# Mutating a minibinder against a bacterial AIG2-like protein

The target was a bacterial gamma-glutamylcyclotransferase AIG2-like domain-containing protein.

Target sequence: MRLKVFVYGTLKPGECNYQSYCADKVVEAKKAYTWGELYHLPLGYPALTQGNRKAIGFLLTFADEGVLERLDELEDYHPQRSPQENEYERHKLLVYDLSGEPLGEAWGYLMALEKVRQLGGVLVPSGWWTTIGY

Starting binder sequence: GAEEIVRRIEASQAMIEVQKQAVRDLLVVLREAIRELQRVRREGASGEEIRRAERRVGLLIRRIKRILRRIEEYHKLIPDLLDELEEVLRQ

Folding the sequences together gives this model.
């Protein structure tokens, strides 16, 4: 009954949303990656698309499944709305530790490439986003 | 180190200013979207056209709210970073 979420942006430890949405609910945080392309949006936050690069972040484990509803609200994902009306879409992702060993599936929030382009997204070649250095 | 913490505070403040500008720009777009919604309702447009205009207004409002929430989170983070700085300087 544990909830696993891969985070790559403002929800990472040390980033602006971690304390309010994650810190007191997280039972484990592990540096990890998933396959995808990471973009910085001029609005000041990142987006992950499907792709063949490594997007580096953290696999967060929560004991409370209720966290997922709060993250959905933060990411403006609603399962009954059209994907065009959501800011992000929630997907199951395969996640790996930094040595390349599989860590299993986790939820993650992706943005359609069309929307990334409309918002002026710039590829983050390193696959690692922070407020300080993207 | 102390200098890195200060740089994080400075980056957070810079991001707040970016976010504030984004809100101002989005409010201009939102005003235009509201005018369009009012126009299509007044003109008796199709239900689909009205619904599309309503969805656009809703998306813009939600985006602004998320940006404002992010500004609030940066404001909360800065005092925490100052606490870390005090701790580092006591070492």
């Amino acid at each position: 009954m544990r909830l696993k979420v891969f985070v790559y942006g403002t929800l990472k430890p040390g980033e602006c949303n971690y304390q309010s949405y994650c810190a007191d609910k997280v039972v484990e945080a592990k540096k990890a990656y998933t396959w995808g392309e990471l973009y910085h949006l001029p609005l000041g936050y990142p987006a992950l698309t499907q792709g063949n690069r490594k997007a580096i972040g953290f696999l967060l484990t929560f004991a409370d499944e209720g966290v997922l509803e709060r993250l959905d609200e933060l990411e403006d994902y609603h399962p009954q709305r059209s994907p065009q009306e959501n800011e992000y879409e929630r997907h199951k992702l395969l996640v790996y530790d930094l040595s390349g060993e599989p860590l299993g599936e986790a939820w993650g929030y992706l943005m359609a490439l069309e929307k990334v382009r409309q918002l002026g997204g710039v590829l983050v070649p390193s696959g690692w986003w922070t407020t300080i250095g993207y | 180190g102390a200098e890195e913490i200060v740089r994080r505070i400075e980056a957070s403040q810079a991001m707040i200013e970016v976010q504030k500008q984004a809100v101002r720009d989005l409010l201009v777009v939102l005003r235009e979207a509201i005018r369009e919604l009012q126009r299509v309702r007044r003109e008796g447009a199709s239900g689909e056209e009205i619904r599309r205009a309503e969805r656009r207004v809703g998306l813009l409002i939600r985006r602004i709210k998320r940006i404002l929430r992010r500004i609030e989170e940066y404001h909360k983070l800065i005092p925490d970073l100052l606490d870390e700085l005090e701790e580092v300087l006591r070492q």

Every structure and outcome here comes from computational prediction, and none was measured in the lab.

## 1. Y74H

With Y74H, predicted binding was about unchanged relative to the current lead, the starting design. On the binder's second helix, Y74 had rested against the target's C16 and T131 and hydrogen-bonded to T131. Histidine kept only the C16 contact, which suggests that a ring against C16 mattered more than the hydrogen bond. The lead retained its tyrosine.

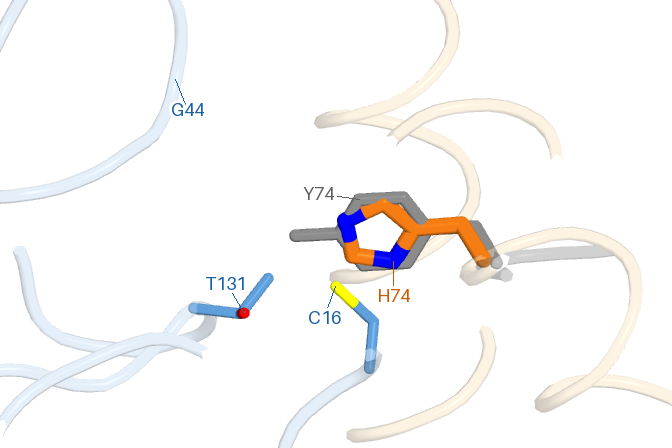
Y74H near target residues C16, G44 and T131, with the old side chain in gray, the new one in orange and the target's residues in blue. Each close-up shows one of several predicted models, with close polar atoms joined by dashes; the discussion ignores those that don't recur across predictions.

## 2. K76T

Swapping in K76T was predicted to leave a weaker binder. K76, on helix 2, had only grazed the target's S20, yet the threonine variant could not be placed reliably on the target. So faint a contact does not explain the loss, though threonine's poorer fit to helices may have contributed.

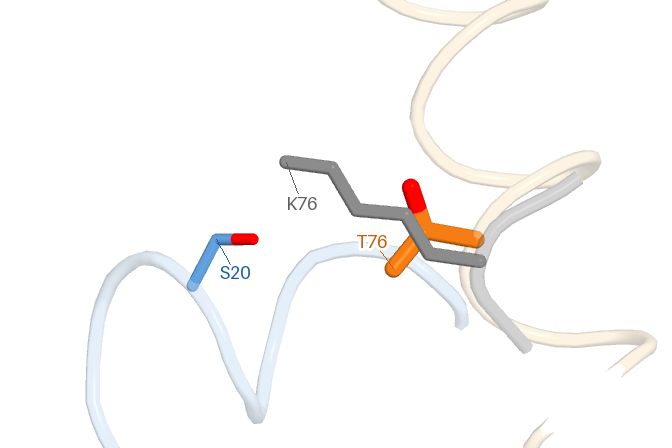
K76T beside the target's S20.

## 3. R63Q

For R63Q, the predicted outcome was a loss of affinity. R63, on helix 2, had formed a salt bridge with the target's E87, and with glutamine the binding mode became uncertain. Glutamine is polar but shorter and uncharged, so it was probably a poor partner for that carboxylate.

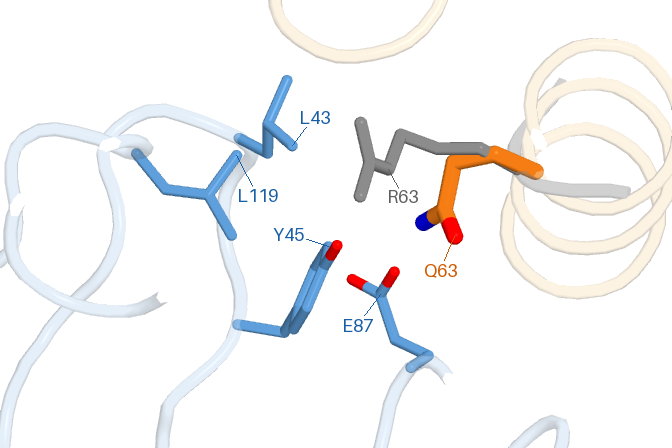
R63Q overlaid on the earlier design's pose, with target residues L43, Y45, E87 and L119.

## 4. Q19L

Q19L weakened predicted binding relative to the current lead. From helix 1, Q19 had hydrogen-bonded to the backbone of the target's L43. The leucine variant gave no dependable complex to inspect, but a hydrocarbon side chain cannot make that bond and may be ill suited to exposed backbone.

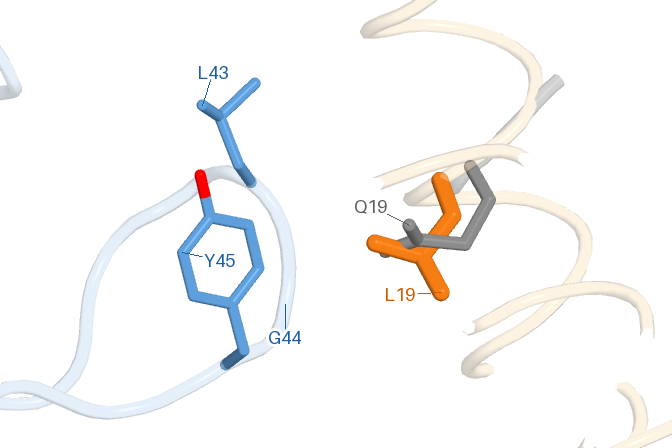
Q19L overlaid on the earlier design's pose, with target residues L43, G44 and Y45.

## 5. R62E

Introducing R62E was expected to make the design a weaker binder. On helix 2, R62 had formed a salt bridge with the target's D76 and a hydrogen bond to its E85 backbone, while lying against its positively charged R81. Glutamate might have suited R81, but the variant found no convincing position. Repulsion from D76 plausibly outweighed any benefit.

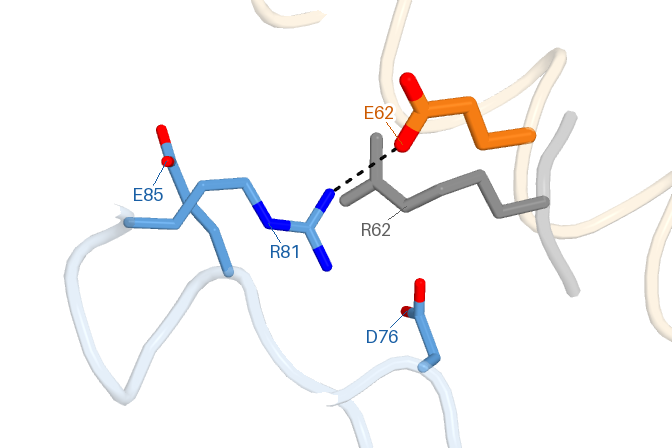
R62E among the target's D76, R81 and E85.

## 6. R66P

The computed outcome for R66P was a drop in affinity. R66 had reached from helix 2 to form salt bridges with the target's D76 and E87, whereas the variant's placement was unresolved. Proline removes the charge and also lacks the backbone NH that a helix relies on, so either effect could have been responsible.

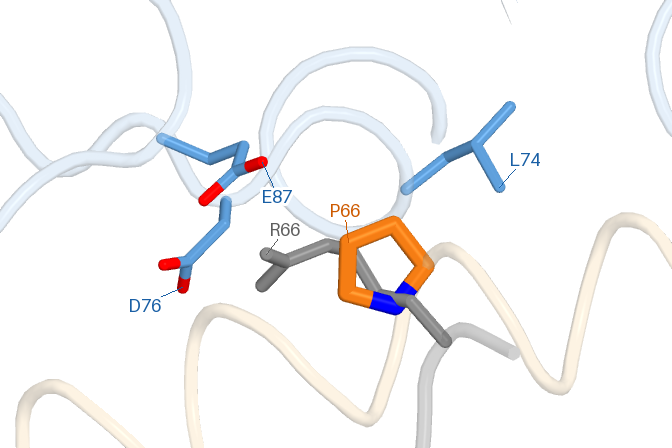
R66P overlaid on the earlier design's pose, with target residues L74, D76 and E87.

## 7. Q19R

With Q19R, modelled binding fell below that of the current lead. Arginine can donate hydrogen bonds, so it could in principle have replaced glutamine's bond to the target's L43 backbone, but no trustworthy complex emerged. Taken with Q19L, this hinted that the helix 1 site preferred a neutral polar group of moderate size.

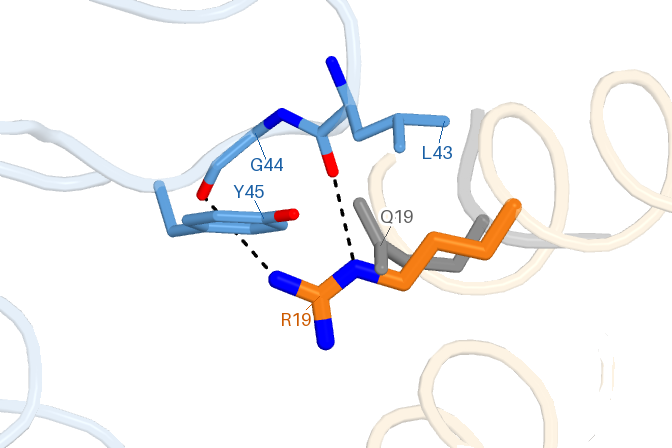
Q19R next to the target's L43, G44 and Y45.

## 8. I67W

Swapping in I67W left a weaker predicted binder. I67, on helix 2, had only brushed the target's L43. A larger hydrophobic residue can sometimes tighten such a loose contact, but tryptophan left the binder's position in doubt. Its rigid double ring may have needed more room than was available.

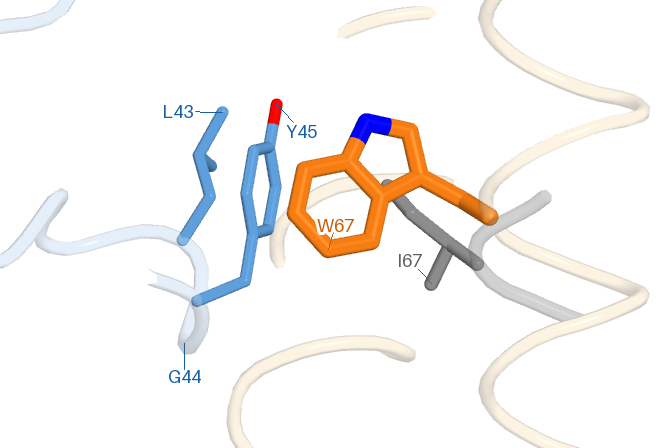
I67W with target residues L43, G44 and Y45.

## 9. E73N

For E73N, the predicted outcome was a large gain of affinity. On helix 2, E73 had leaned on the target's C16 and hydrogen-bonded to its S20. Asparagine kept those contacts and added a hydrogen bond to the target's N17, although binder Q19 lost its bond to the target's L43 backbone.

A short, neutral amide can both donate and accept hydrogen bonds, which probably matched this uncharged polar patch better than a carboxylate did. This variant became the current lead.

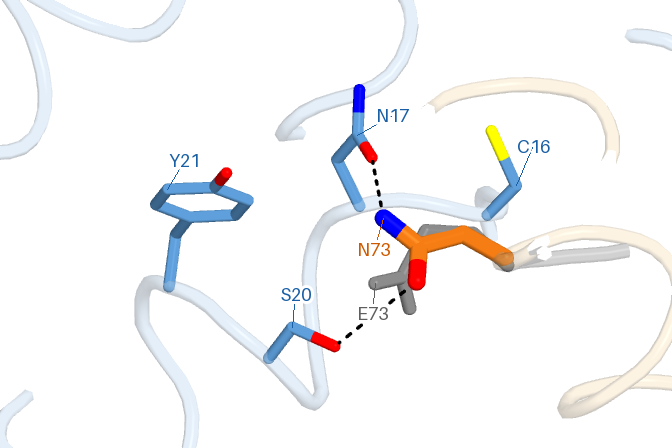
E73N among the target's C16, N17, S20 and Y21.

## 10. A11Q

A11Q lowered predicted binding relative to the current lead. A11, on helix 1, had nestled against the target's T131 and I132, and glutamine touched the same residues without adding a hydrogen bond. The contacts offer no clear explanation, though a longer polar side chain may have fitted this snug spot poorly.

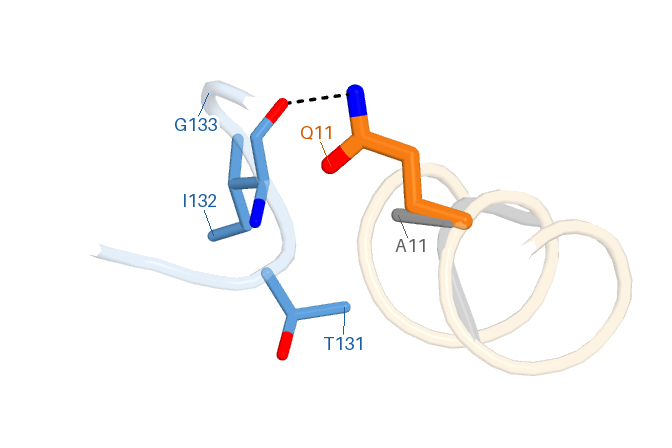
A11Q beside the target's T131, I132 and G133.

## 11. L26Q

Swapping in L26Q was predicted to give a stronger binder. At this helix 1 position, leucine and glutamine both lay against the target's L43, so the contacts do not account for the gain. Perhaps glutamine preserved the packing while presenting a friendlier tip to water. The current lead now carried L26Q+E73N.

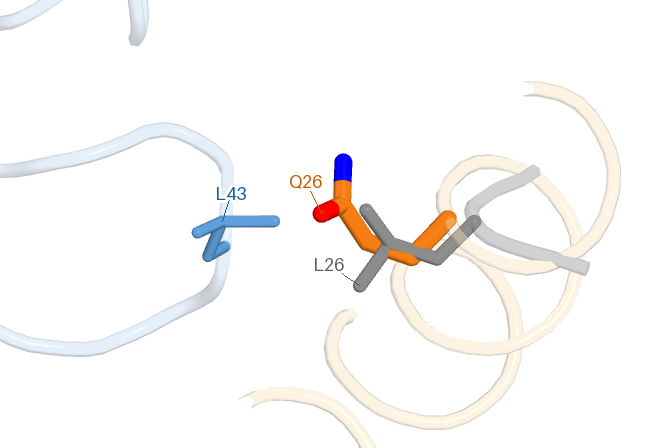
L26Q beside the target's L43.

## 12. R62V

For R62V, the prediction was a large loss of affinity. In the lead, R62 still formed its salt bridge to the target's D76 and its hydrogen bond to the target's E85 backbone. Valine's short, nonpolar side chain can supply neither, which may be why the variant had no well-defined binding mode.

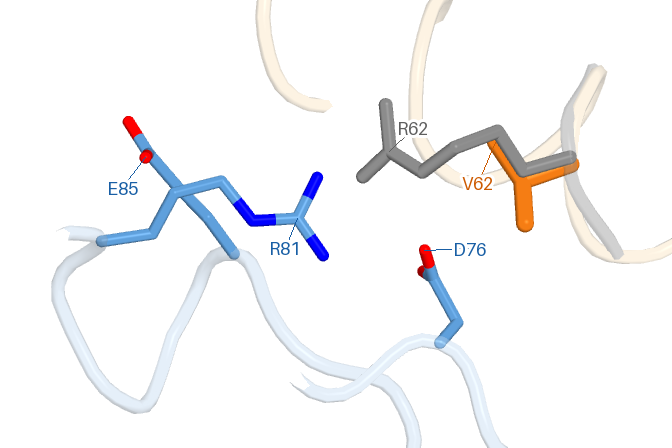
R62V with target residues D76, R81 and E85.

## 13. N73R

With N73R, predicted binding was far weaker than for the current lead. Like asparagine in that lead, arginine touched the target's C16 and hydrogen-bonded to its N17. It also pressed against the target's N17 and Y21 and hydrogen-bonded to Y21. Elsewhere, binder M15 gained contact with target Y134, while binder R8 lost its bond to the target's G14 backbone.

The added contacts did not pay off. One reading is that the long, charged side chain nudged the binder out of a better fit.

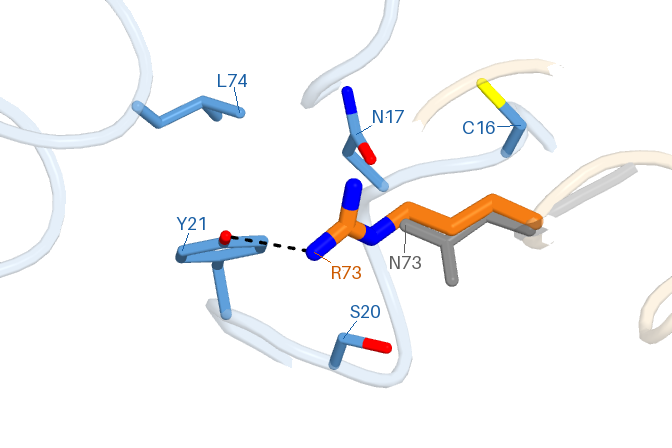
N73R among the target's C16, N17, S20, Y21 and L74.

## 14. Y74S

Introducing Y74S was expected to leave a weaker binder. Tyrosine had covered the target's C16 and T131 and hydrogen-bonded to T131, whereas serine only skimmed C16. Histidine had given up T131 at little apparent cost in the starting design, so the missing ring against C16 seems the likelier cause.

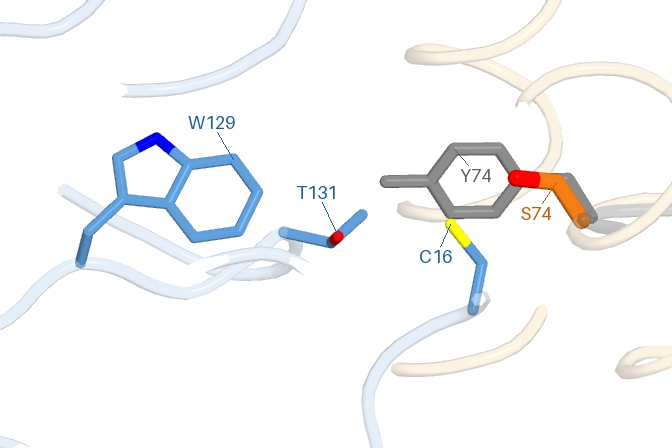
Y74S with target residues C16, W129 and T131.

## 15. R63I

The computed outcome for R63I was a steep loss of affinity. Isoleucine removed the charge that had paired with the target's E87, and the complex could no longer be modelled with confidence. A branched hydrocarbon presumably had little to offer an acidic neighbor.

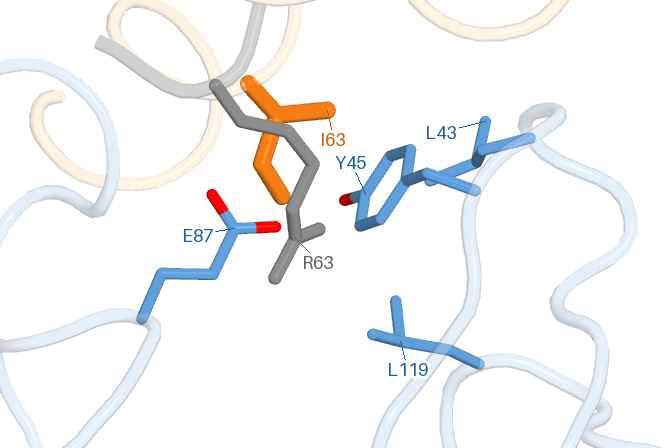
R63I overlaid on the earlier design's pose, with target residues L43, Y45, E87 and L119.

## 16. R63W

R63W greatly weakened predicted binding relative to the current lead. Tryptophan offered bulk but no way to form arginine's salt bridge with the target's E87, and the binder's placement was again unreliable. With polar, aliphatic and aromatic replacements all falling short, lost positive charge was the simplest shared explanation.

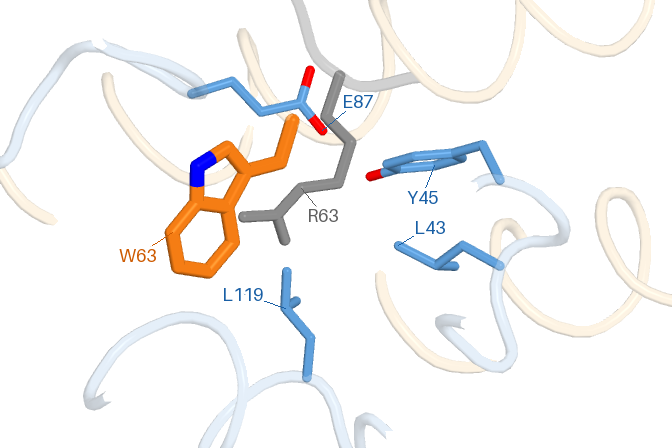
R63W overlaid on the earlier design's pose, near the target's L43, Y45, E87 and L119.

## 17. R66K

Swapping in R66K was predicted to leave a much weaker binder. Arginine had lain against the target's D76 and E87 and formed salt bridges with them, while lysine kept only the bridge to E87. Binder Q19 also lost a hydrogen bond that it made in the lead to the target's G44 backbone.

Charge alone was apparently insufficient here. Arginine's broad, flat guanidinium group can span neighboring partners in a way that lysine's compact amine may not have matched.

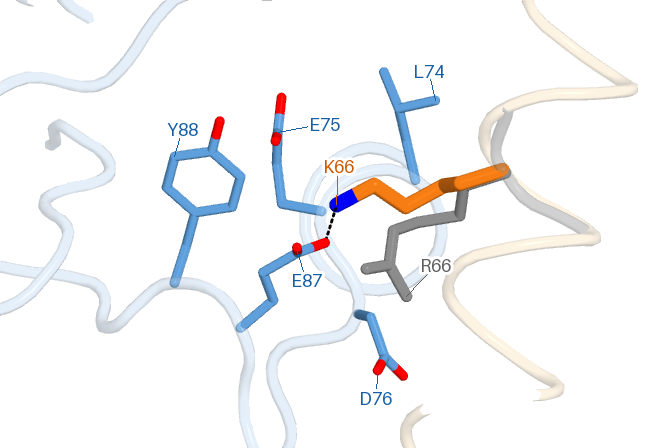
R66K among the target's L74, E75, D76, E87 and Y88.

## 18. R62Q

For R62Q, the predicted outcome was a large fall in affinity. Glutamine might have preserved a hydrogen bond to the target's E85 backbone, but it could not form a salt bridge with the target's D76, and no clear bound arrangement appeared. Together with glutamate and valine, it pointed to a need for arginine's reach and charge.

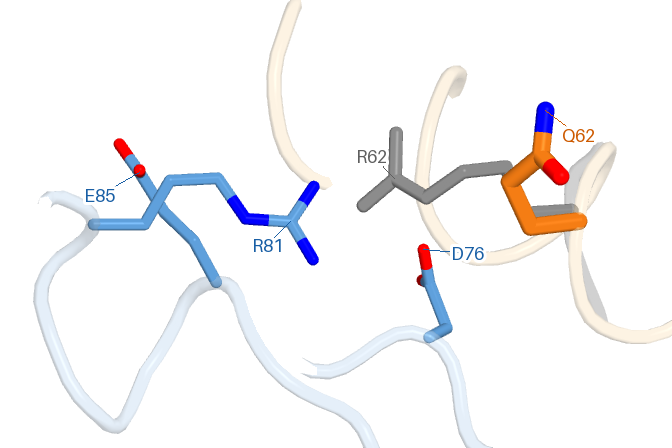
R62Q beside the target's D76, R81 and E85.

## 19. R70D

With R70D, predicted binding was greatly improved relative to the current lead. On helix 2, R70 had rested on the target's Y45 without a salt bridge. Aspartate instead sat against the target's C16 and hydrogen-bonded to its N17, suggesting that a short acceptor suited this patch better.

Other binder residues shifted too. Q19 moved its hydrogen bond from the target's G44 backbone to that of L43 and settled against G44. R66 lost its salt bridge to target E87, and R63 came near the like-charged target K115. The gain may therefore reflect a broader reseating that outweighed those costs. R70D was kept.

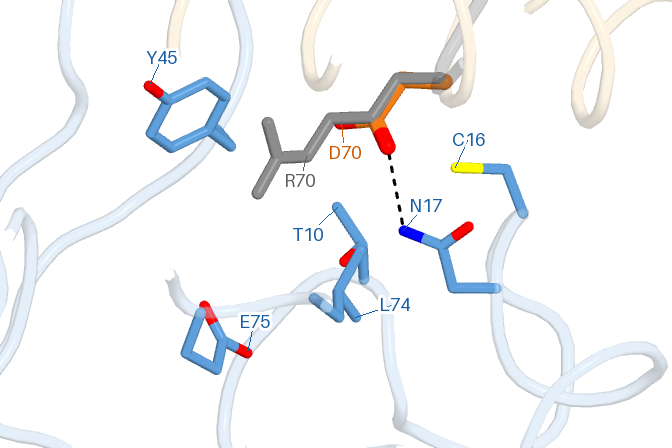
R70D among the target's T10, C16, N17, Y45, L74 and E75.

## The top-ranked design

The best variant carried L26Q+R70D+E73N. It ranked far above the starting design in predicted binding, and its interface was modelled with confidence.

Final binder sequence: GAEEIVRRIEASQAMIEVQKQAVRDQLVVLREAIRELQRVRREGASGEEIRRAERRVGLLIRRIKRILRDIENYHKLIPDLLDELEEVLRQ

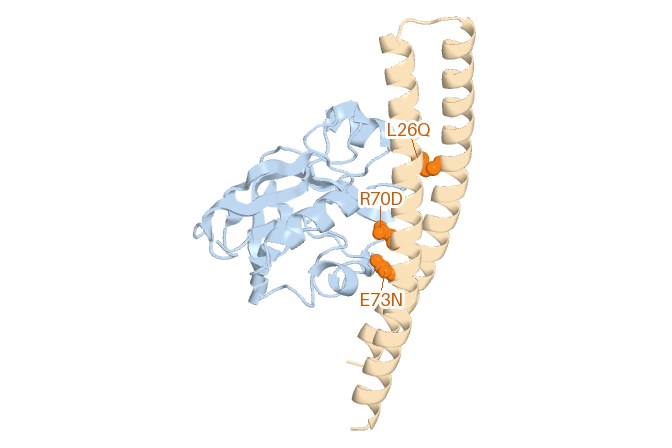
The whole final complex, with the target in pale blue, the binder in pale orange and the side chains that differ from the start as orange spheres.

## What this target wants from a binder

The predictions favor arginine at binder positions 62, 63 and 66, facing the target's acidic residues. In the final model, R62 paired with D76, R63 with E87 and R66 with E75. R66 also hydrogen-bonded to the target's T10 and its L74 backbone.

Farther along helix 2, they favor short polar side chains, D70 and N73, against the target's C16 and N17, followed by a ring at position 74. On helix 1, they favor a small residue at 11 against the target's T131 and I132, and glutamine at 19 and 26 near its L43. Binder R8 and M15 also sat in the interface, but neither was varied.

The predictions argue against replacing the salt-bridging arginines, even with lysine at 66, and against long charged side chains at 70 and 73. They also disfavor glutamine at 11, leucine or arginine at 19, tryptophan at 67, serine at 74 and threonine at 76. Overall, they favor arginine where the target offers a carboxylate, and compact hydrogen-bonding groups where its surface is polar but uncharged.